User: The target is coenzyme PQQ synthesis protein D (PqqD) from Enterococcus.

Target sequence: MTNKTSAALNAETDQLLDRVYQMKPGLHYEVRDGIVFVIKEQNAWIQRMLRKIKYKIPETSEMELDQYGSFIFQQIDGQRDVREIGERLGEAYEEANAQLYDRLLLYLNHLEKNEKYIERVS

Starting minibinder: SEAEIRAVERAALLREVAEIREYKASFQRQIDAFNAKDGGKGSGIVLYGILPNLSKVQREKERIAASL

Backbone model:
């Protein structure tokens, strides 16, 4: 295990906050009354296999983001860095300021790595 | 065969469910750490709906697996 100095931790945080994200090309979503719904086609392989046995599933699925996630998602434009997104988030929702950038970075990493909705520009 | 298709897909779905459960556990630990740092001030904003959304995906996969 390595201990990090305060300056090294600040430099790492600054690098993370300077990241810029954009929507992955071709991502389909709708905004309904300020709430984001990400619309995905069901996996074509799964659809083909289940159709062979006449098991029907919807061709698309929707993932509704919550109020805060919808706000964050709508700030992602390929130009705003994480720092600016966080400033806007904390201005819009006072309660979001609790550990704001730790939570925001974890969420953006989830959207990028797990959901694959977004990708880094820089 | 139909039976083979059902078995393969059921197994794949259950494996995905197990992965989702582990991923959710990782976020629950991070939620607990956040709550310990701020005395619960941010508890209403857990992690912006990540856990409920993962649970919805898990339940849908479980439902399909059970019906196969």
């Amino acid at each position: 295990m390595t201990n990090k100095t305060s300056a090294a931790l600040n430099a790492e945080t600054d690098q993370l906050l300077d990241r810029v994200y954009q929507m992955k090309p071709g991502l389909h979503y709708e905004v309904r009354d300020g709430i984001v719904f990400v619309i995905k086609e069901q996996n074509a392989w799964i659809q083909r296999m289940l159709r062979k046995i006449k098991y029907k599933i919807p061709e698309t699925s929707e993932m509704e983001l919550d109020q805060y996630g919808s706000f964050i998602f709508q700030q992602i434009d390929g130009q705003r860095d994480v720092r600016e997104i966080g400033e806007r988030l904390g201005e819009a929702y006072e309660e979001a300021n609790a550990q704001l950038y730790d939570r925001l970075l974890l969420y953006l990493n989830h959207l990028e790595k797990n959901e694959k909705y977004i990708e880094r520009v820089s | 065969s139909e039976a083979e298709i059902r078995a393969v897909e059921r197994a794949a779905l259950l494996r995905e469910v197990a992965e989702i459960r582990e991923y959710k556990a990782s976020f629950q630990r991070q939620i607990d750490a956040f709550n310990a740092k701020d005395g619960g001030k941010g508890s209403g904003i857990v992690l912006y709906g990540i856990l409920p959304n993962l649970s919805k995906v898990q339940r849908e996969k479980e439902r399909i697996a059970a019906s196969l």

Expert: None of these binders has been made or assayed; all structures and outcomes are predictions.

User: Binder L47 packs against target R103 and L106, binder Y48 against target Y68, I72, R103 and Y107, and binder S67 grazes target Y55. L47V/Y48F/S67A, all in helix 2, would impair recognition. True?

Expert: True, predicted recognition is greatly impaired. No reliable bound arrangement emerges, so contacts cannot show which substitution is responsible.

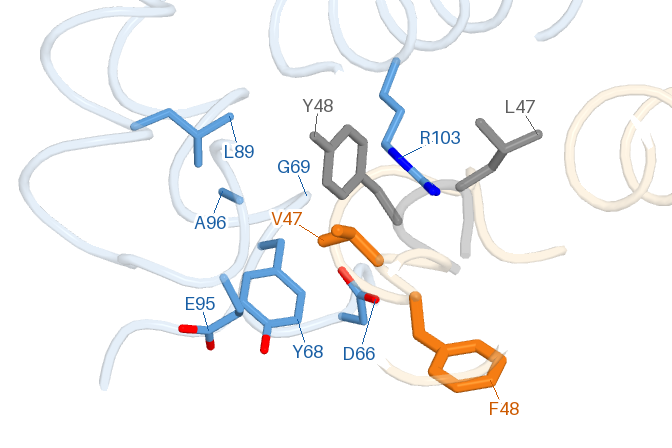
Y48F and L47V are overlaid on the earlier pose near target Y68 and R103, with old side chains gray, new ones orange and target residues blue. Only one of the repeated predictions is pictured each time, with dashes for its possible hydrogen bonds; the discussion ignores those that don't recur across predictions.

User: In helix 1, binder K37 rests against target Q99. Does K37L bind less or more avidly than the running best?

Expert: Far less avidly, by prediction, with no dependable pose. Leucine may be a poor match for this polar patch.

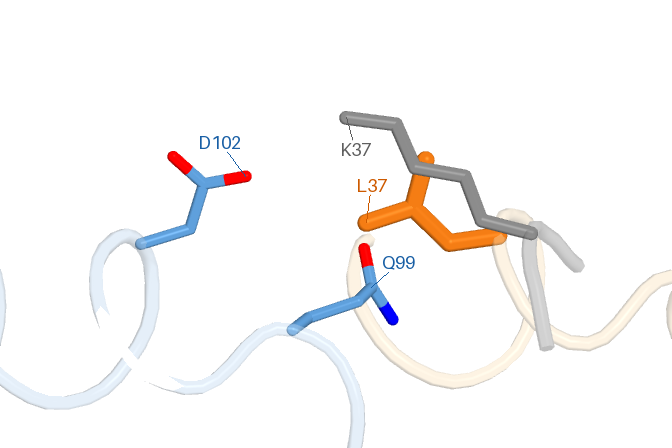
K37L is overlaid on the earlier pose beside target Q99 and D102.

User: Binder R63, in helix 2, just brushes target Y55. Does R63I bind more tightly or more loosely?

Expert: Much more loosely, as modelled. The binder cannot be placed with confidence, which so faint a contact does not explain.

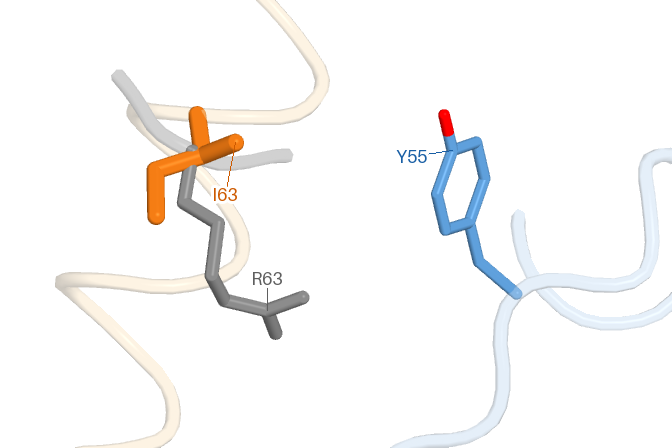
R63I is shown beside target Y55.

User: Binder Q30, in helix 1, lies against target L106. Is it true that Q30M would impair recognition?

Expert: Yes, computed recognition declines. Methionine keeps that contact and binder L54 gains one with target H110, but binder D38 loses its salt bridge to target R103. These shifts leave the cause unclear.

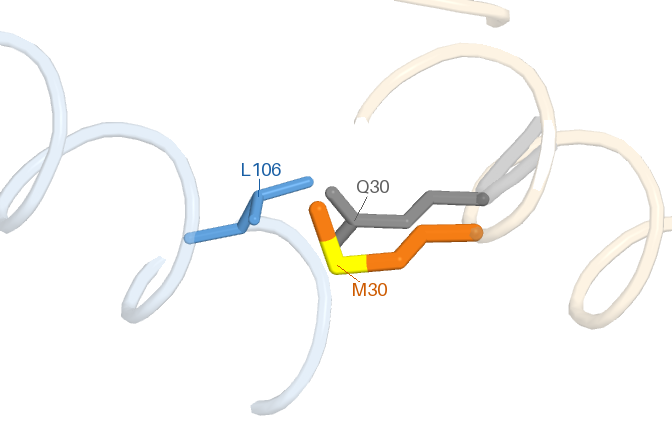
Q30M appears with target L106.

User: Binder F34, in helix 1, contacts target Q99, D102 and R103, with a backbone hydrogen bond to Q99. Does F34I bind less or more avidly?

Expert: More avidly, by prediction, making it the running best. Isoleucine loses the hydrogen bond but keeps the packing and adds target L106, so its branched shape may fit better. Binder D38 loses its salt bridge, while binder N35 hydrogen-bonds to target R103, binder K37 pairs with target D102 and binder L54 meets target H110.

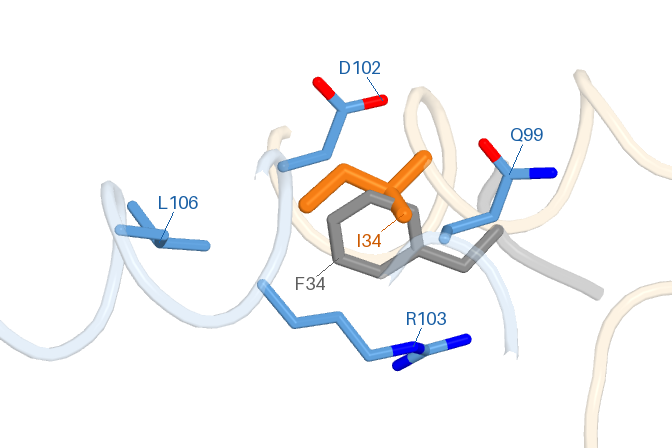
F34I is shown among target Q99, D102, R103 and L106.

User: Binder Y23, in helix 1, hydrogen-bonds to target H110 and packs against it and N114. Is binding tighter or looser with Y23N?

Expert: Predicted binding is looser. Asparagine makes no stable target contact, probably because it lacks the reach and packing surface of tyrosine's ring.

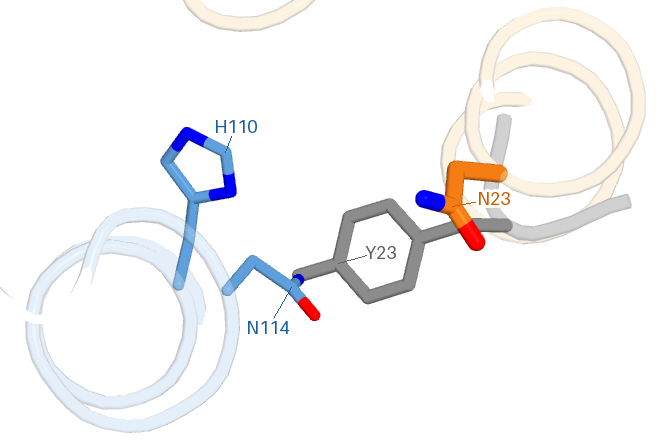
Y23N appears with target H110 and N114.

User: In helix 2, binder I50 touches target Y107 and H110, binder L54 target H110, and binder I64 target L50. I50W/L54N/I64M would impair recognition. True?

Expert: True, modelled recognition falls sharply, and no trustworthy pose remains. Tryptophan might crowd the interface, or asparagine sacrifice nonpolar packing, but their effects cannot be separated.

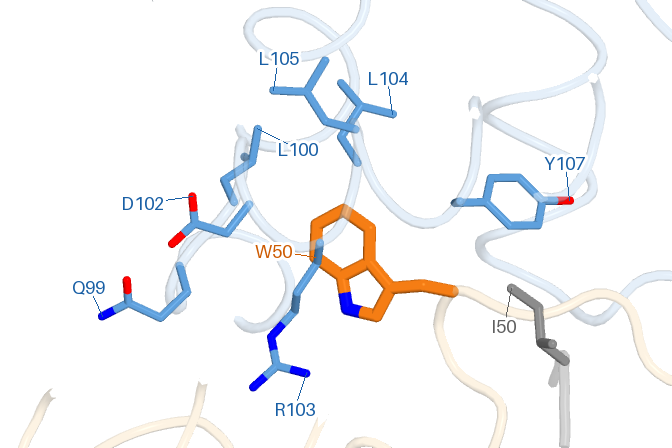
I50W is overlaid on the earlier pose near target R103 and Y107.

User: The binder's terminal L68 lightly touches target L50 and I53. Does L68A bind less or more avidly?

Expert: Far less avidly in the prediction, which finds no convincing placement. Leucine may shelter that hydrophobic patch, though such light contacts hardly explain the size of the loss.

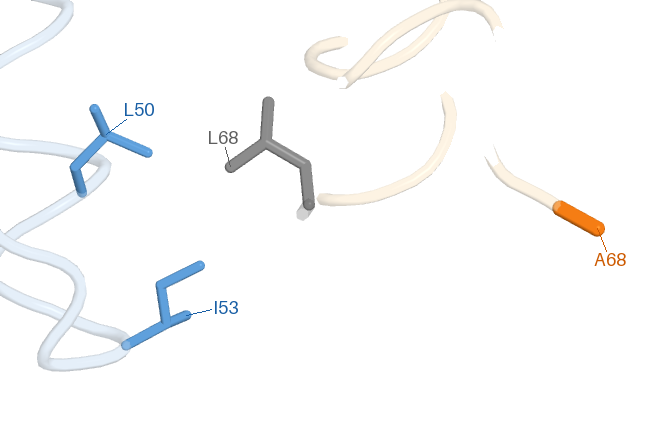
L68A is overlaid on the earlier pose near target L50 and I53.

User: Binder Y23 engages target H110 and N114, binder K37 meets target Q99 and D102, and binder loop residue S43 grazes target R103. Does Y23S/K37R/S43Q bind more tightly or more loosely?

Expert: Much more loosely, as computed. Serine hydrogen-bonds to target N114 but loses H110; arginine keeps the salt bridge to target D102 but loses Q99; glutamine still only grazes. Losing the ring plausibly contributes, given Y23N.

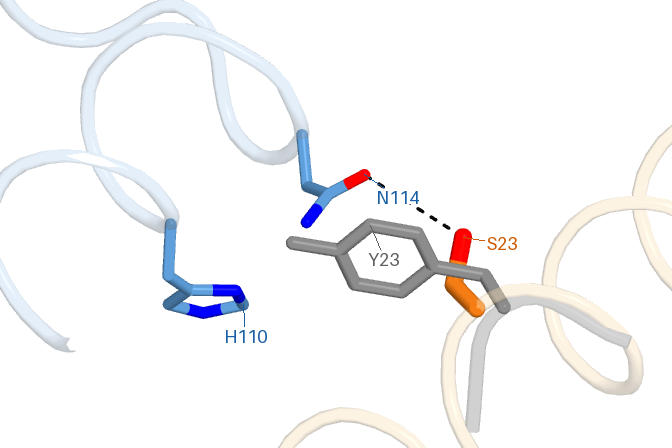
Y23S is shown with target H110 and N114.

User: Binder E9, in helix 1, now sits against target W45. Would E9L impair recognition?

Expert: No, predicted recognition improves, and E9L joins F34I in the running best. Leucine contacts target W45, I46, M49 and L50, a hydrophobic patch that likely suits it better than charged glutamate. Nearby, binder A12 gains target W45 and I46, and binder I5 gains target I53.

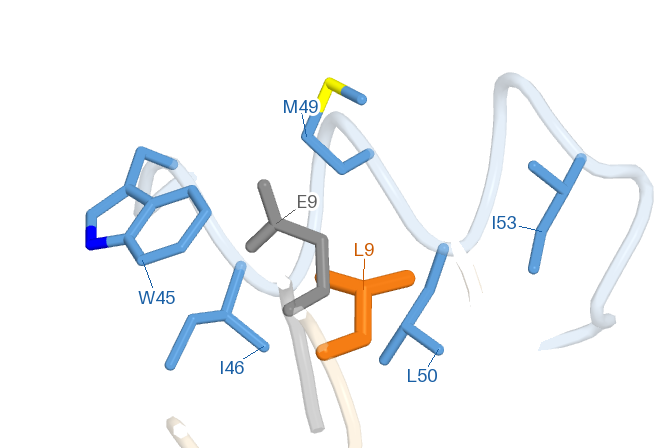
E9L appears among target W45, I46, M49, L50 and I53.

User: Binder V46, in the connecting loop, has no lasting target contact. Does V46S bind less or more avidly?

Expert: About equally avidly, as modelled, so it is not kept. Serine only skims target D66, and binder I45 loses target Y68 at little apparent cost.

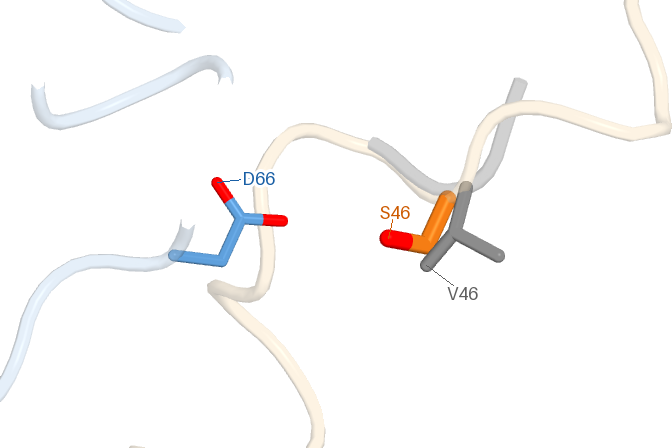
V46S is shown near target D66.

User: Binder I31, in helix 1, grazes target L106; binder loop residue I45 contacts target Y68, E95 and A96; binder I50 meets target Y107 and H110. Is binding tighter or looser with I31L/I45R/I50L?

Expert: Far looser, by prediction. In the binder, R45 has no stable contact, L31 touches only lightly and L50 keeps just target Y107. Lost packing is a likely cause, but no single substitution can be blamed.

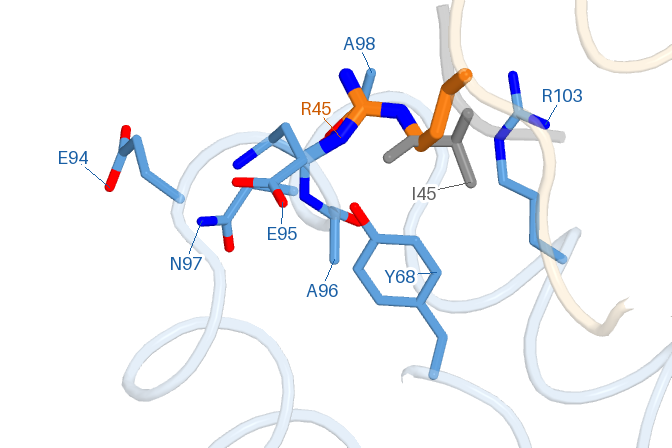
I45R appears near target Y68, E95 and A96.

User: Binder I5, early in helix 1, leans on target I53. I5V would impair recognition. True?

Expert: Not true; computed recognition stays about steady, and the running best is unchanged. Valine keeps the contact, suggesting that isoleucine's extra carbon adds little.

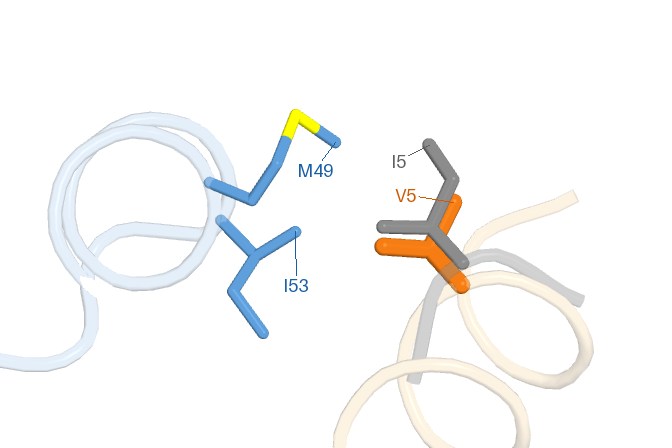
I5V is shown with target M49 and I53.

User: Binder F27, in helix 1, packs against target L106. Does F27R bind less or more avidly?

Expert: Far less avidly, as predicted. Arginine contacts and hydrogen-bonds to target H110, but the binder shifts, losing packing against target I53, A96 and L106. One new polar bond apparently cannot repay those losses.

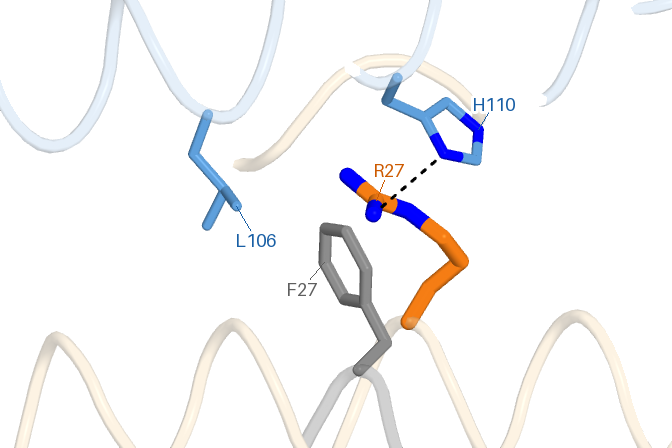
F27R appears with target L106 and H110.

User: In helix 2, binder G49 makes a backbone hydrogen bond to target D66, binder I50 touches target Y107 and H110, and binder I64 touches target L50 and Y55. Does G49N/I50L/I64R bind more tightly or more loosely?

Expert: More loosely, as modelled. Asparagine and leucine preserve their positions' contacts, while arginine keeps target Y55 but trades L50 for I57. A charge beside that hydrophobic patch may be costly, though I64R is not isolated here.

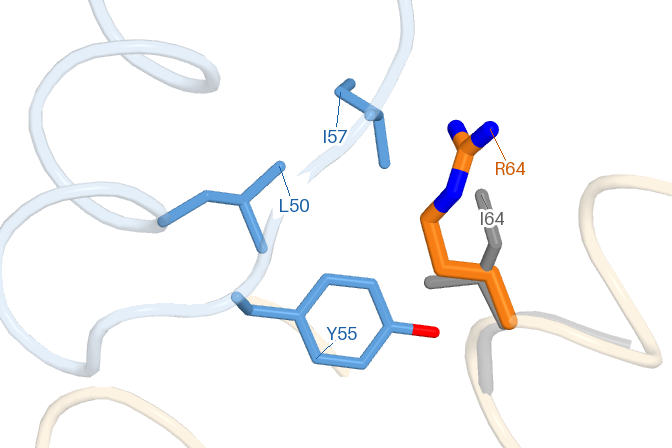
I64R is shown with target L50, Y55 and I57.

User: Binder L9 covers target W45, I46, M49 and L50, binder F27 meets target L106, and binder P52, in helix 2, has no stable contact. Would L9I/F27I/P52R impair recognition?

Expert: No, predicted recognition improves, and all three enter the running best. Binder I9 keeps target M49 and L50, binder I27 grazes target L106, and binder R52 brushes target E64, L65 and D66. Binder V8 gains target W45, while binder Y48 loses target Y68 and I72. Arginine may complement its acidic neighbours, but credit cannot be assigned to any one substitution.

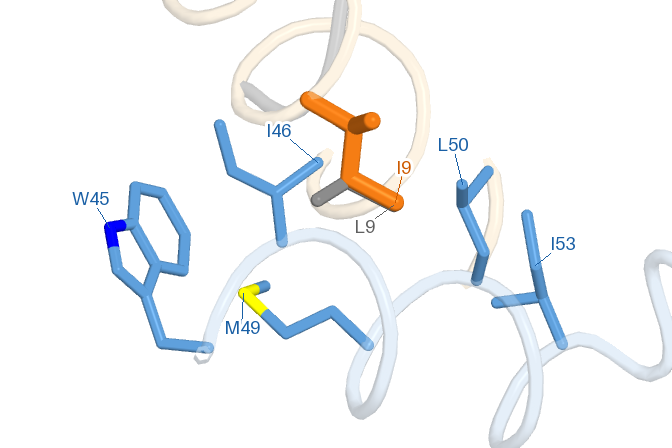
L9I appears among target W45, I46, M49, L50 and I53.

User: Binder R63 still only skims target Y55. Does R63V bind less or more avidly?

Expert: About equally avidly, as computed, and it is not carried forward. Valine makes no lasting contact, so arginine seems dispensable here. The contacts do not explain why the similar R63I fares so differently in the starting design.

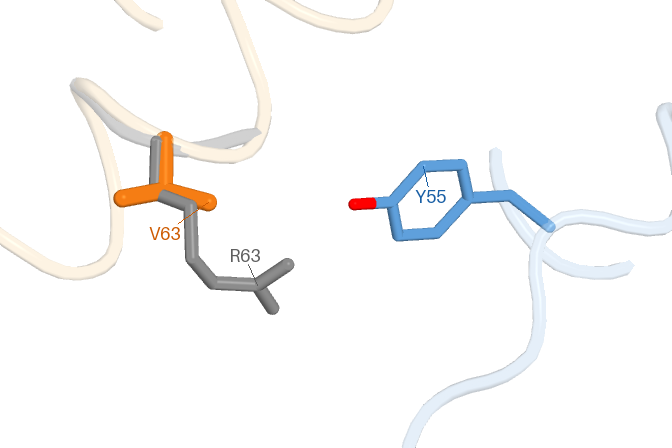
R63V is shown near target Y55.

User: Binder Y23 retains its hydrogen bond to target H110 and its packing against H110 and N114. Is binding tighter or looser with Y23H?

Expert: Predicted binding is looser. Histidine contacts and hydrogen-bonds to target N114 but loses H110. Asparagine and serine lose it too, suggesting that tyrosine's reach matters more than simply having a ring.

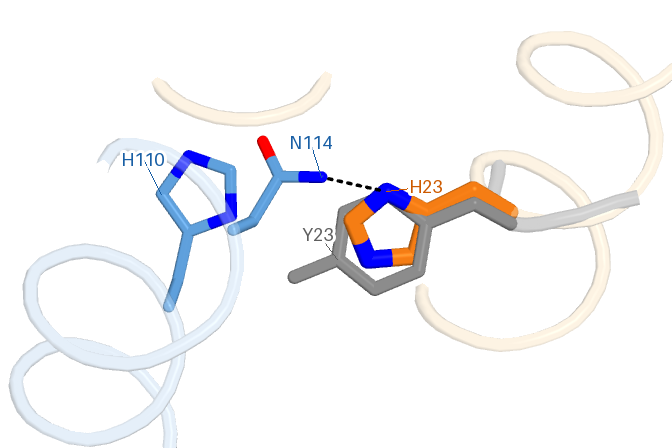
Y23H appears with target H110 and N114.

User: Which design ranks highest overall?

Expert: The variant carrying E9I/F27I/F34I/P52R, which is predicted to bind far better than the start and has a confidently modelled interface.

Its sequence: SEAEIRAVIRAALLREVAEIREYKASIQRQIDAINAKDGGKGSGIVLYGILRNLSKVQREKERIAASL

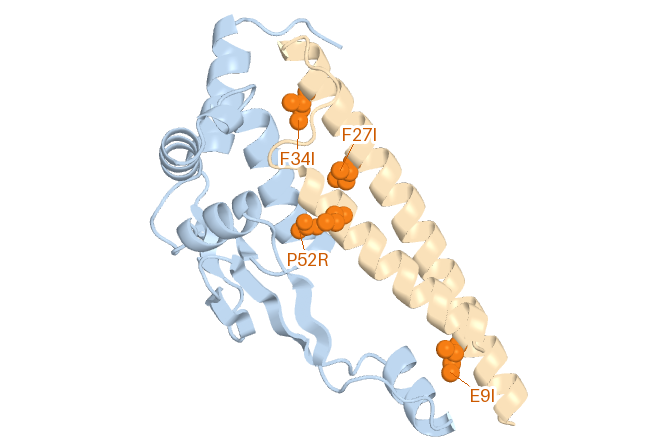
The whole complex shows the target in pale blue and the binder in pale orange, with side chains that differ from the start as orange spheres.

User: What does this target want from a binder?

Expert: The predictions favor nonpolar cover for the target patch formed by W45, I46, M49, L50, I53 and Y55. On the binder, that means leucine or isoleucine at 9, isoleucine or valine at 5, leucine at 68 and probably isoleucine at 64.

Along target Q99 to N114, they favor mixed chemistry from the binder: tyrosine at 23 to reach target H110, glutamine at 30, isoleucine at 34 and lysine at 37 to pair with target D102. Binder I45, L47 and I50 add hydrophobic packing, and I27 and R52 are accommodated, though all five are judged only through combined substitutions.

They disfavor shorter side chains at binder position 23, arginine at 27, methionine at 30, leucine at 37 and alanine at 68, and give mixed results at 63. Across these variants, they favor preserving packing over trading it for a new hydrogen bond.